A proline set in a helix was the most distinctive residue of this site on gas vesicle protein GvpG from Flavobacterium. It lay in a strip of valine, isoleucine and leucine side chains bordered by charged residues, with a second helical stretch supplying lysines and a tyrosine.

The target sequence was: MVKTQLQEVFGKLSPYVKNRVMPVIDILLERAEDLDSMNRKDNVDYYEDELESIMKEVRKIKYIEDQWQIMNAKLKNN

The starting binder was an antibody Fv: VH: QITLKESGPTLVKPTQTLTLTCTVSGFSLTKFLMHWIRQPPGKALEWLGVITPKGRAHYNAAFMSRLTITKDNSKNQVVLTMNNMDPVDTATYYCARAEHVGAPFDYWGQGTLVTVSS VL: DIQMTQSPSSLSASVGDRVTITCKASQDILESLAWYQQKPGKAPKLLIYDADTLETGVPDRFSGSGYGTDFTFTISSLQPEDIATYFCQQSLLLPYTFGQGTKLEIK

All structures were predicted, and every effect on binding was judged by computation from those models rather than measured. Antibody residues carry H: for the heavy chain or L: for the light chain and are numbered sequentially along each; residues without a prefix belong to the target.

## Design 1: Three polar positions

The swaps were H:p.Lys54Arg, H:p.His100Tyr and L:p.Glu31Trp. H:Lys54 had rested against Glu30 and formed salt bridges with Glu33 and Asp34, while H:His100 had grazed Arg31, and L:Glu31 had brushed Lys56 and Lys60. The modelled interface deteriorated, and the starting antibody remained the working design. The variant could not be placed reliably; added bulk may have been responsible, but no swap could be singled out.

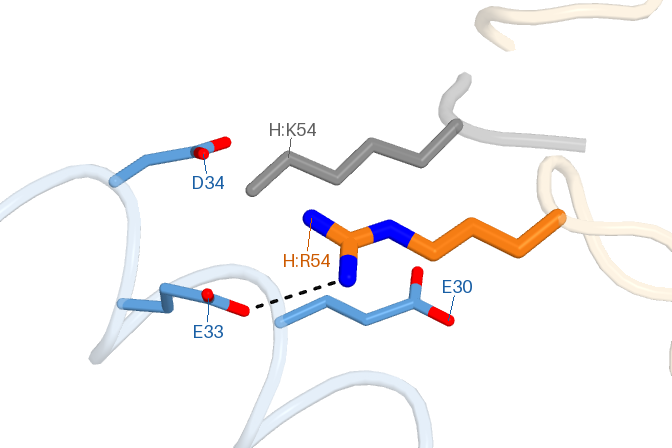
H:p.Lys54Arg is shown with the old side chain in gray, the new one in orange, and target residues Glu30, Glu33 and Asp34 in blue. In every panel, a dashed line is a polar contact in that particular model; some don't hold up in repeat predictions, and the text doesn't count them.

## Design 2: Aspartate in CDR-L3

L:p.Leu94Asp replaced a leucine that lay against Pro23 and Val24. The modelled interface deteriorated, with no dependable binding arrangement. A carboxylate is costly to strip of water, and these nonpolar neighbours probably offered nothing in return.

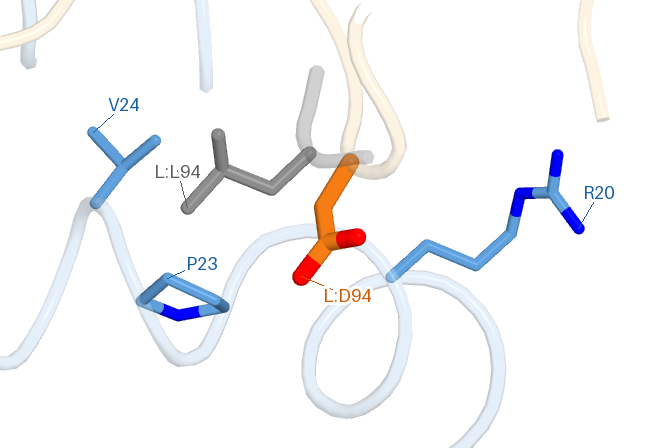
L:p.Leu94Asp is shown beside Arg20, Pro23 and Val24.

## Design 3: CDR-H1 and CDR-H2

H:p.Leu33Met, H:p.Thr52Asp and H:p.Pro53Leu came together. H:Leu33 and H:Thr52 had both touched Ile27; the threonine had also packed against and hydrogen-bonded to Glu30, which H:Pro53 only skimmed. The modelled interface deteriorated, and the antibody's position became uncertain. Repulsion between H:Asp52 and Glu30 was one plausible cause, though it was not tested alone.

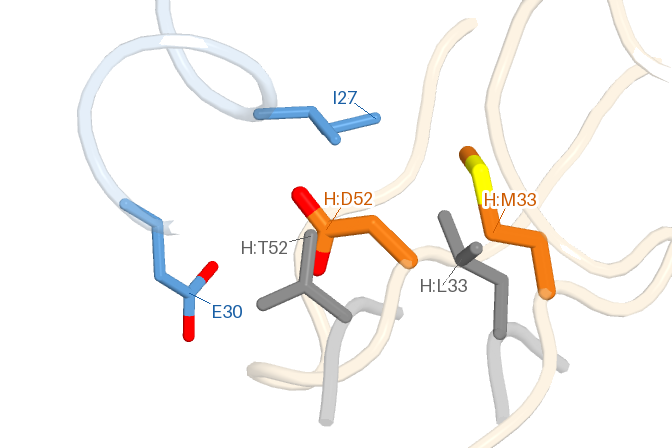
H:p.Thr52Asp and H:p.Leu33Met appear with Ile27 and Glu30.

## Design 4: Tyrosine in CDR-L1

L:p.Asp28Tyr changed a residue that sat against Tyr63 and hydrogen-bonded to it. With this swap the modelled interface deteriorated. No trustworthy complex emerged, perhaps because a large ring did not fit where the short polar side chain had.

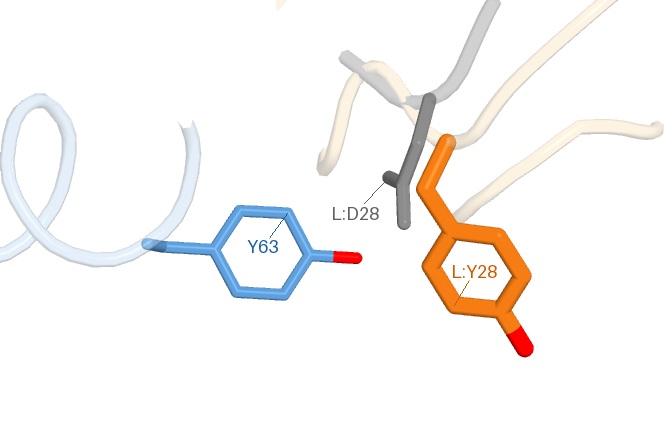
L:p.Asp28Tyr is drawn next to Tyr63.

## Design 5: Two hydrogen-bonding residues

H:p.His58Ser was paired with L:p.Ser32Gly. The CDR-H2 histidine had contacted Pro23 and Asp26, hydrogen-bonding to the latter, and the CDR-L1 serine had hydrogen-bonded to Lys60. The modelled interface deteriorated, leaving the docking unresolved. Shortening either side chain could have put its partner out of reach.

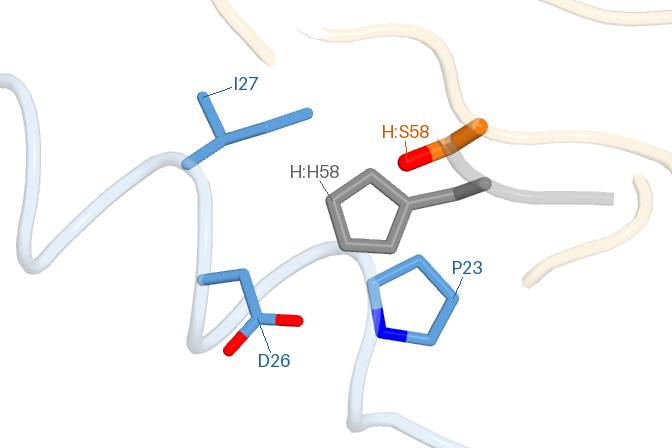
H:p.His58Ser is shown with Pro23, Asp26 and Ile27.

## Design 6: Isoleucine in CDR-L3

L:p.Leu94Ile exchanged the leucine on Pro23 and Val24 for its isomer. The modelled interface improved greatly, and this became the working design.

L:Ile94 packed against Arg20 and Pro23, and its backbone hydrogen-bonded to that of Arg20. Elsewhere H:Val50 reached Pro23 and H:His58 reached Met22, while packing was lost between H:Thr52 and Glu30, H:His58 and Asp26, and L:Leu93 and Val21. Branching closer to the backbone may have seated this version of the antibody better while keeping the contact nonpolar.

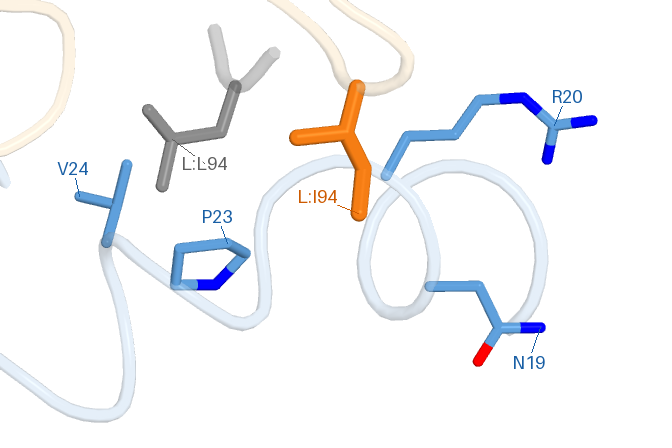
L:p.Leu94Ile appears among Asn19, Arg20, Pro23 and Val24.

## Design 7: CDR-L1 and CDR-L3

This design combined L:p.Asp28Ser, L:p.Leu30Phe and L:p.Leu92Gly. L:Asp28 had hydrogen-bonded to Tyr63, L:Leu30 had lain on Lys60 and Tyr63, and L:Leu92 on Lys60 and Ile64. The modelled interface was essentially unchanged, and the swaps were not kept.

L:Ser28 met Gln67, L:Phe30 retained the leucine's partners, and L:Gly92 only grazed Val21 and Ile64. L:Gln27 gained contacts with Tyr16 and Met71, while L:Glu31 lost a salt bridge to Lys60. Gains and losses probably cancelled.

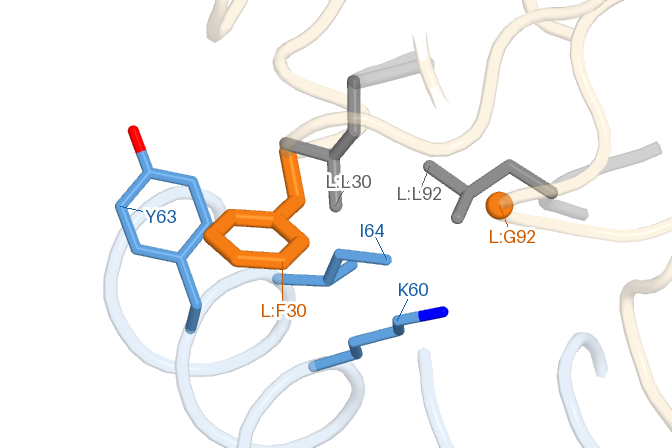
L:p.Leu30Phe and L:p.Leu92Gly are shown with Lys60, Tyr63 and Ile64.

## Design 8: Tyrosine in CDR-H2

H:p.Arg56Tyr replaced an arginine lying against Asp26. The modelled interface deteriorated. The tyrosine still touched Asp26, but nearby H:Lys54 lost its salt bridge to Asp34. A positive side chain probably suited this acidic face better than a neutral ring did.

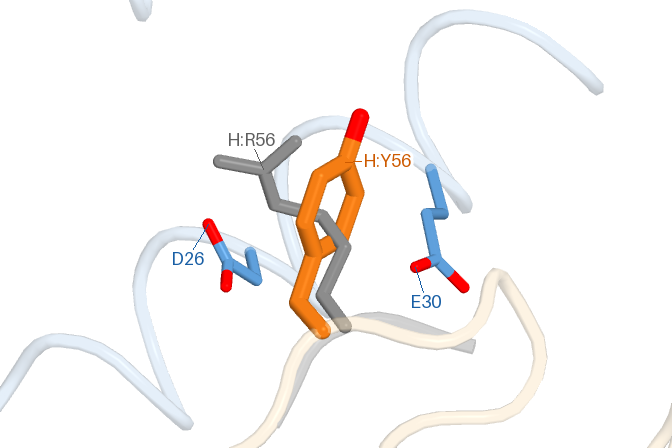
H:p.Arg56Tyr is drawn with Asp26 and Glu30.

## Design 9: Both CDR3 loops

H:p.Val101Trp accompanied L:p.Ile94Asp. The valine had nestled against Pro23, Val24 and Ile27, while the isoleucine had contacted Pro23 and Arg20 and made the backbone hydrogen bond. The modelled interface deteriorated sharply, and no credible placement was found. Aspartate had already been unfavorable at this light-chain position, so any additional harm from the bulky tryptophan remained uncertain.

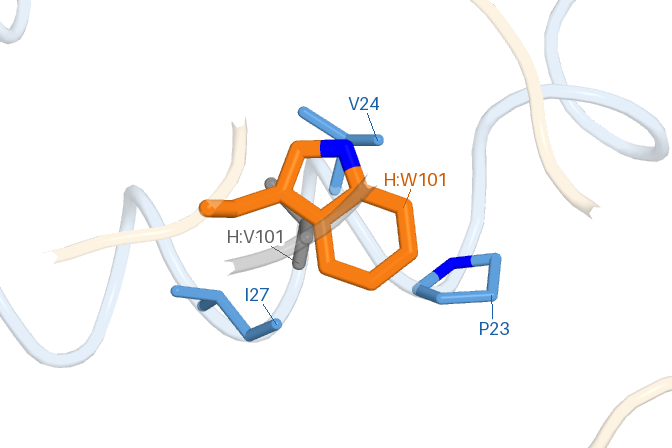
H:p.Val101Trp appears beside Pro23, Val24 and Ile27.

## Design 10: The end of CDR-H3

H:p.Ala103Gly and H:p.Phe105Leu altered two residues with no lasting hold on the target. The modelled interface improved, and both swaps entered the working design. Neither new residue made steady contact, so the contacts did not explain the gain. An indirect effect on loop shape was possible.

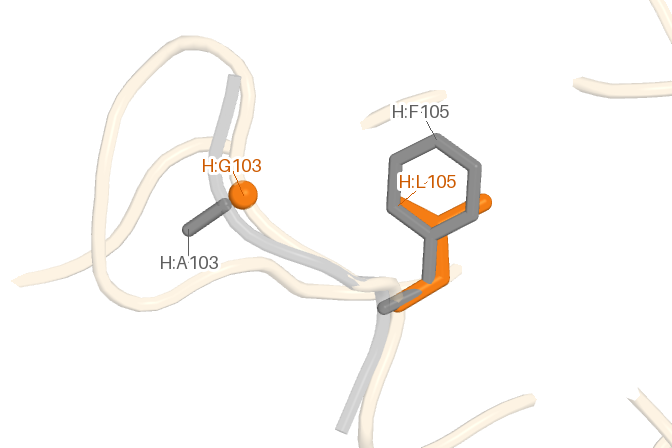
H:p.Ala103Gly and H:p.Phe105Leu are shown with no target residue near enough to draw.

## Design 11: A hydroxyl in CDR-H1

H:p.Phe32Tyr added a hydroxyl to a ring that made no consistent target contact. The modelled interface held about level, and the working design kept phenylalanine. The tyrosine likewise found no steady partner, which probably explained the lack of effect.

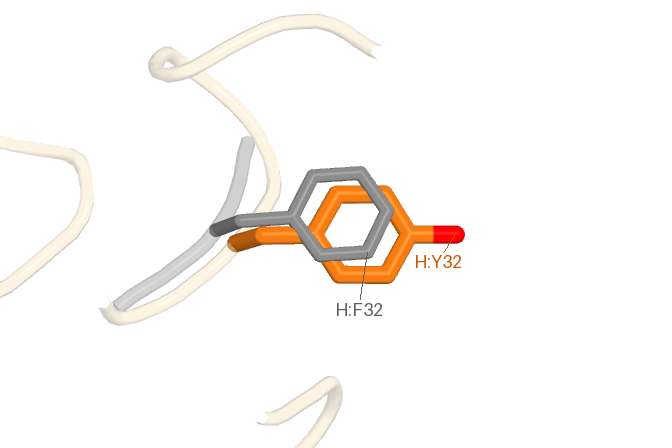
H:p.Phe32Tyr is shown without any target residue in drawing range.

## Design 12: CDR-H2 and CDR-L3

The swaps were H:p.Lys54Ala and L:p.Leu92Asp. The lysine had lain along Glu30 and paired with Glu33 and Asp34, and the leucine had touched Ile64. The modelled interface deteriorated severely, and the complex could not be predicted with confidence. Removing the salt bridges, putting a charge beside Ile64, or both could have been responsible.

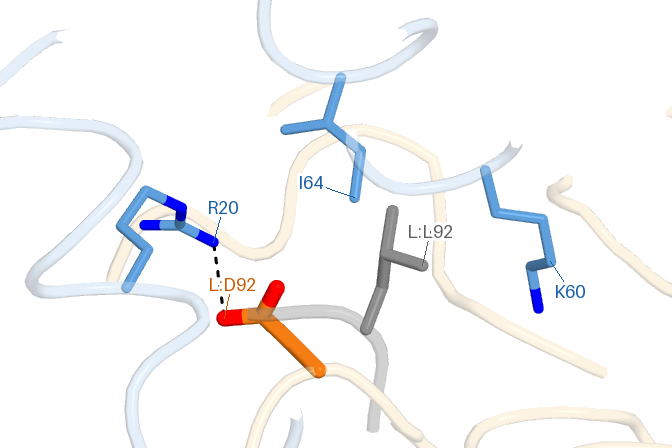
L:p.Leu92Asp appears with Arg20, Lys60 and Ile64.

## Design 13: Three loops

H:p.Phe32Tyr returned alongside H:p.Glu99Pro and L:p.Ile94Leu. Neither heavy-chain residue had touched the target steadily, whereas L:Ile94 had packed against Arg20 and Pro23 and bonded to the Arg20 backbone. The modelled interface improved, and all three swaps were carried forward.

The antibody shifted, leaving L:Leu94 on Pro23 alone. H:Thr52 regained packing against Glu30, H:Lys54 added a backbone hydrogen bond to that residue, and H:His58 reached Ile27. Contacts of H:Val50 with Pro23, H:Arg56 with Asp26 and H:His58 with Met22 disappeared. H:Tyr32 and H:Pro99 made no steady contact. Proline may have stiffened CDR-H3 and favored a seating that suited leucine, but its contribution was not isolated.

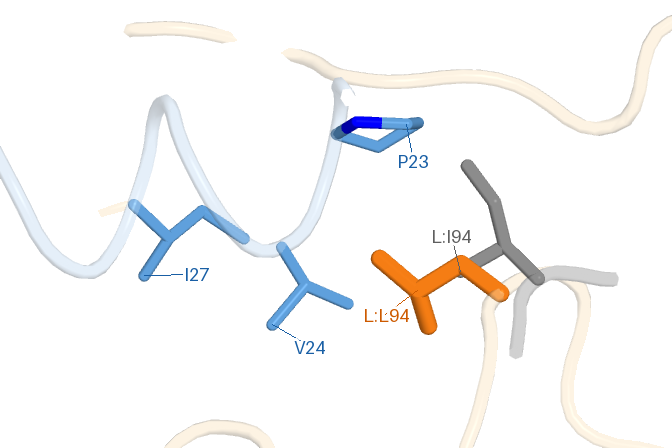
L:p.Ile94Leu is shown with Pro23, Val24 and Ile27, the old binder laid onto the new pose.

## Design 14: Two light-chain positions

L:p.Asp28Pro was combined with L:p.Leu93Asp. The aspartate had packed against and hydrogen-bonded to Tyr63, and the leucine had rested on Val21. A large deterioration of the modelled interface followed.

L:Pro28 scarcely reached Tyr63, while L:Asp93 formed a salt bridge with Arg20 and touched Ile64. The heavy chain gained contacts with Ile27, Ser53 and Lys60, but hydrogen bonds from H:Lys54 to Glu30, L:Gln27 to Arg20 and L:Ser32 to Lys60 were lost. The new salt bridge apparently could not offset the wider disruption.

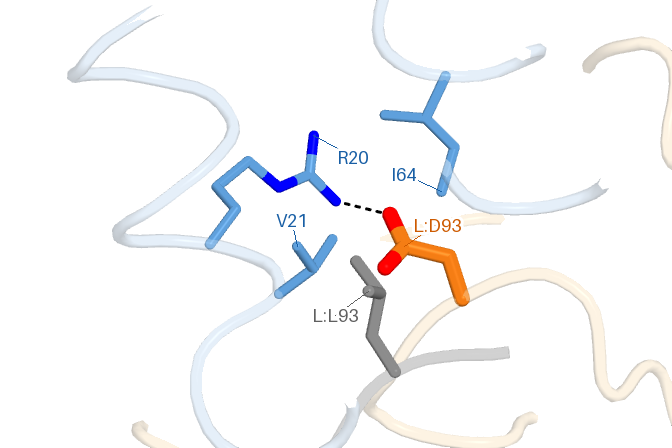
L:p.Leu93Asp is drawn beside Arg20, Val21 and Ile64.

## Design 15: Proline in CDR-L3

L:p.Leu94Pro replaced the leucine resting on Pro23. The modelled interface deteriorated markedly. The proline touched Pro23 and Val24, H:Leu33 reached Ile27 and L:Leu93 reached Ile64, yet hydrogen bonds from H:His100 to Arg31 and L:Gln27 to Arg20 vanished. Being nonpolar seemed insufficient here: proline restricts the backbone and lacks an amide hydrogen, which may have distorted the loop.

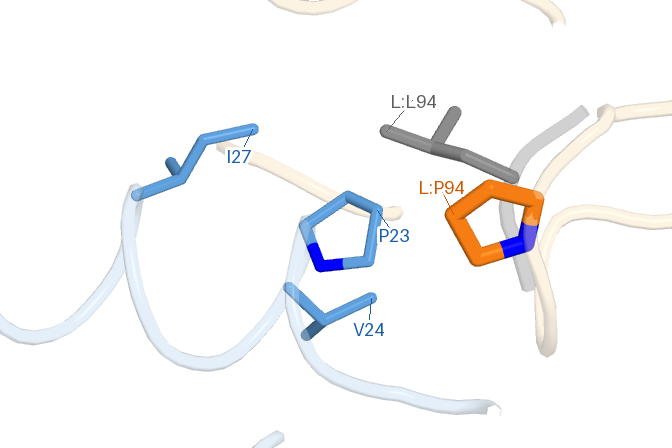
L:p.Leu94Pro appears with Pro23, Val24 and Ile27.

## Design 16: CDR-H2, CDR-H3 and CDR-L2

This design made H:p.Val50Met, H:p.His100Asp and L:p.Asp50Glu. H:Val50 had brushed Ile27, H:His100 had packed against and hydrogen-bonded to Arg31, and L:Asp50 had formed a salt bridge with Lys56. Together they made the modelled interface deteriorate.

H:Met50 touched Pro23, but neither new acid held a target partner. The antibody moved, gaining contacts with Met22, Pro23 and Asp26 while losing hydrogen bonds to Glu30. Complementary charge was probably of little use without suitable reach and geometry.

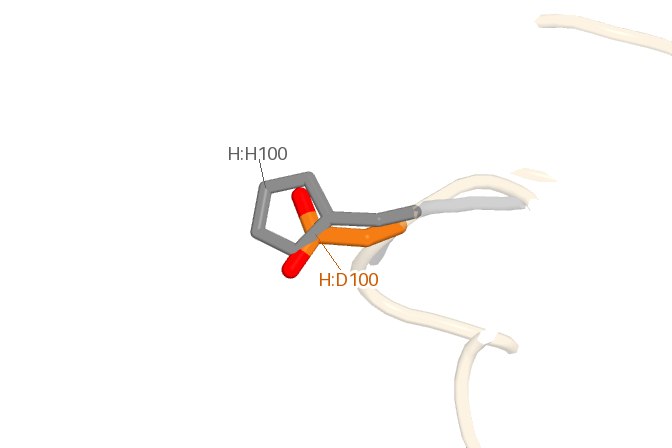
H:p.His100Asp is shown with the old binder laid onto the new pose and no target residue close enough to draw.

## Design 17: Arginine in CDR-L1

L:p.Gln27Arg changed a glutamine that hydrogen-bonded to Arg20. The modelled interface deteriorated steeply. The arginine bonded to Tyr16 instead, and the antibody again shifted toward Met22, Pro23 and Asp26 at the expense of hydrogen bonds to Glu30. Repulsion from Arg20 may have started a movement that reached the heavy chain.

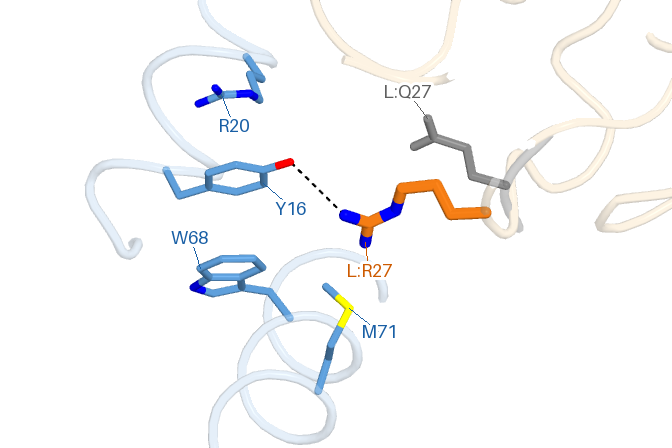
L:p.Gln27Arg appears with Tyr16, Arg20, Trp68 and Met71, the old binder laid onto the new pose.

## The final design and what the predictions favored

The best overall was design 13: VH: QITLKESGPTLVKPTQTLTLTCTVSGFSLTKYLMHWIRQPPGKALEWLGVITPKGRAHYNAAFMSRLTITKDNSKNQVVLTMNNMDPVDTATYYCARAPHVGGPLDYWGQGTLVTVSS VL: DIQMTQSPSSLSASVGDRVTITCKASQDILESLAWYQQKPGKAPKLLIYDADTLETGVPDRFSGSGYGTDFTFTISSLQPEDIATYFCQQSLLLPYTFGQGTKLEIK

It differed from the start by H:p.Phe32Tyr, H:p.Glu99Pro, H:p.Ala103Gly and H:p.Phe105Leu. Its modelled interface was confidently predicted and greatly improved, although none of these residues touched the target steadily, which suggested an indirect effect through loop shape.

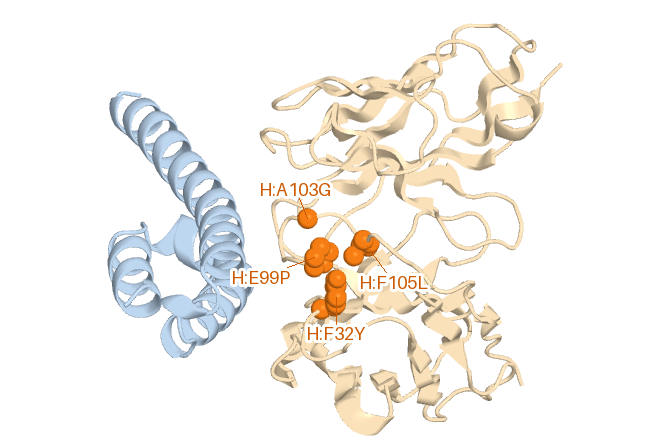
The final complex is shown with the target in pale blue, the binder in pale orange and side chains that differ from the start as orange spheres.

The predictions favored an aliphatic centre: H:Val101 on Val24, Ile27 and Leu28, L:Leu93 on Val21, and leucine or isoleucine at L:94 against Pro23, the choice apparently depending on the surrounding loops. L:Leu30 and L:Leu92 covered Lys60, Tyr63 and Ile64, though this patch tolerated one combined change.

Around that centre, they favored matched polar partners. H:Thr52 and a positive H:Lys54 met the acidic Glu30, Glu33 and Asp34 patch, H:His58 lay across Pro23, Asp26 and Ile27, and arginine was preferred to tyrosine at H:56. H:His100 paired with Arg31, L:Gln27 with Arg20, L:Asp28 with Tyr63, L:Ser32 with Lys60 and L:Asp50 with Lys56.

The predictions argued most directly against aspartate or proline at L:94, tyrosine at L:28 and arginine facing Arg20. Less certainly, because those swaps came in groups, they disfavored acids in place of the other CDR-L3 leucines or beside Glu30, and the trimming of side chains that supplied salt bridges and hydrogen bonds.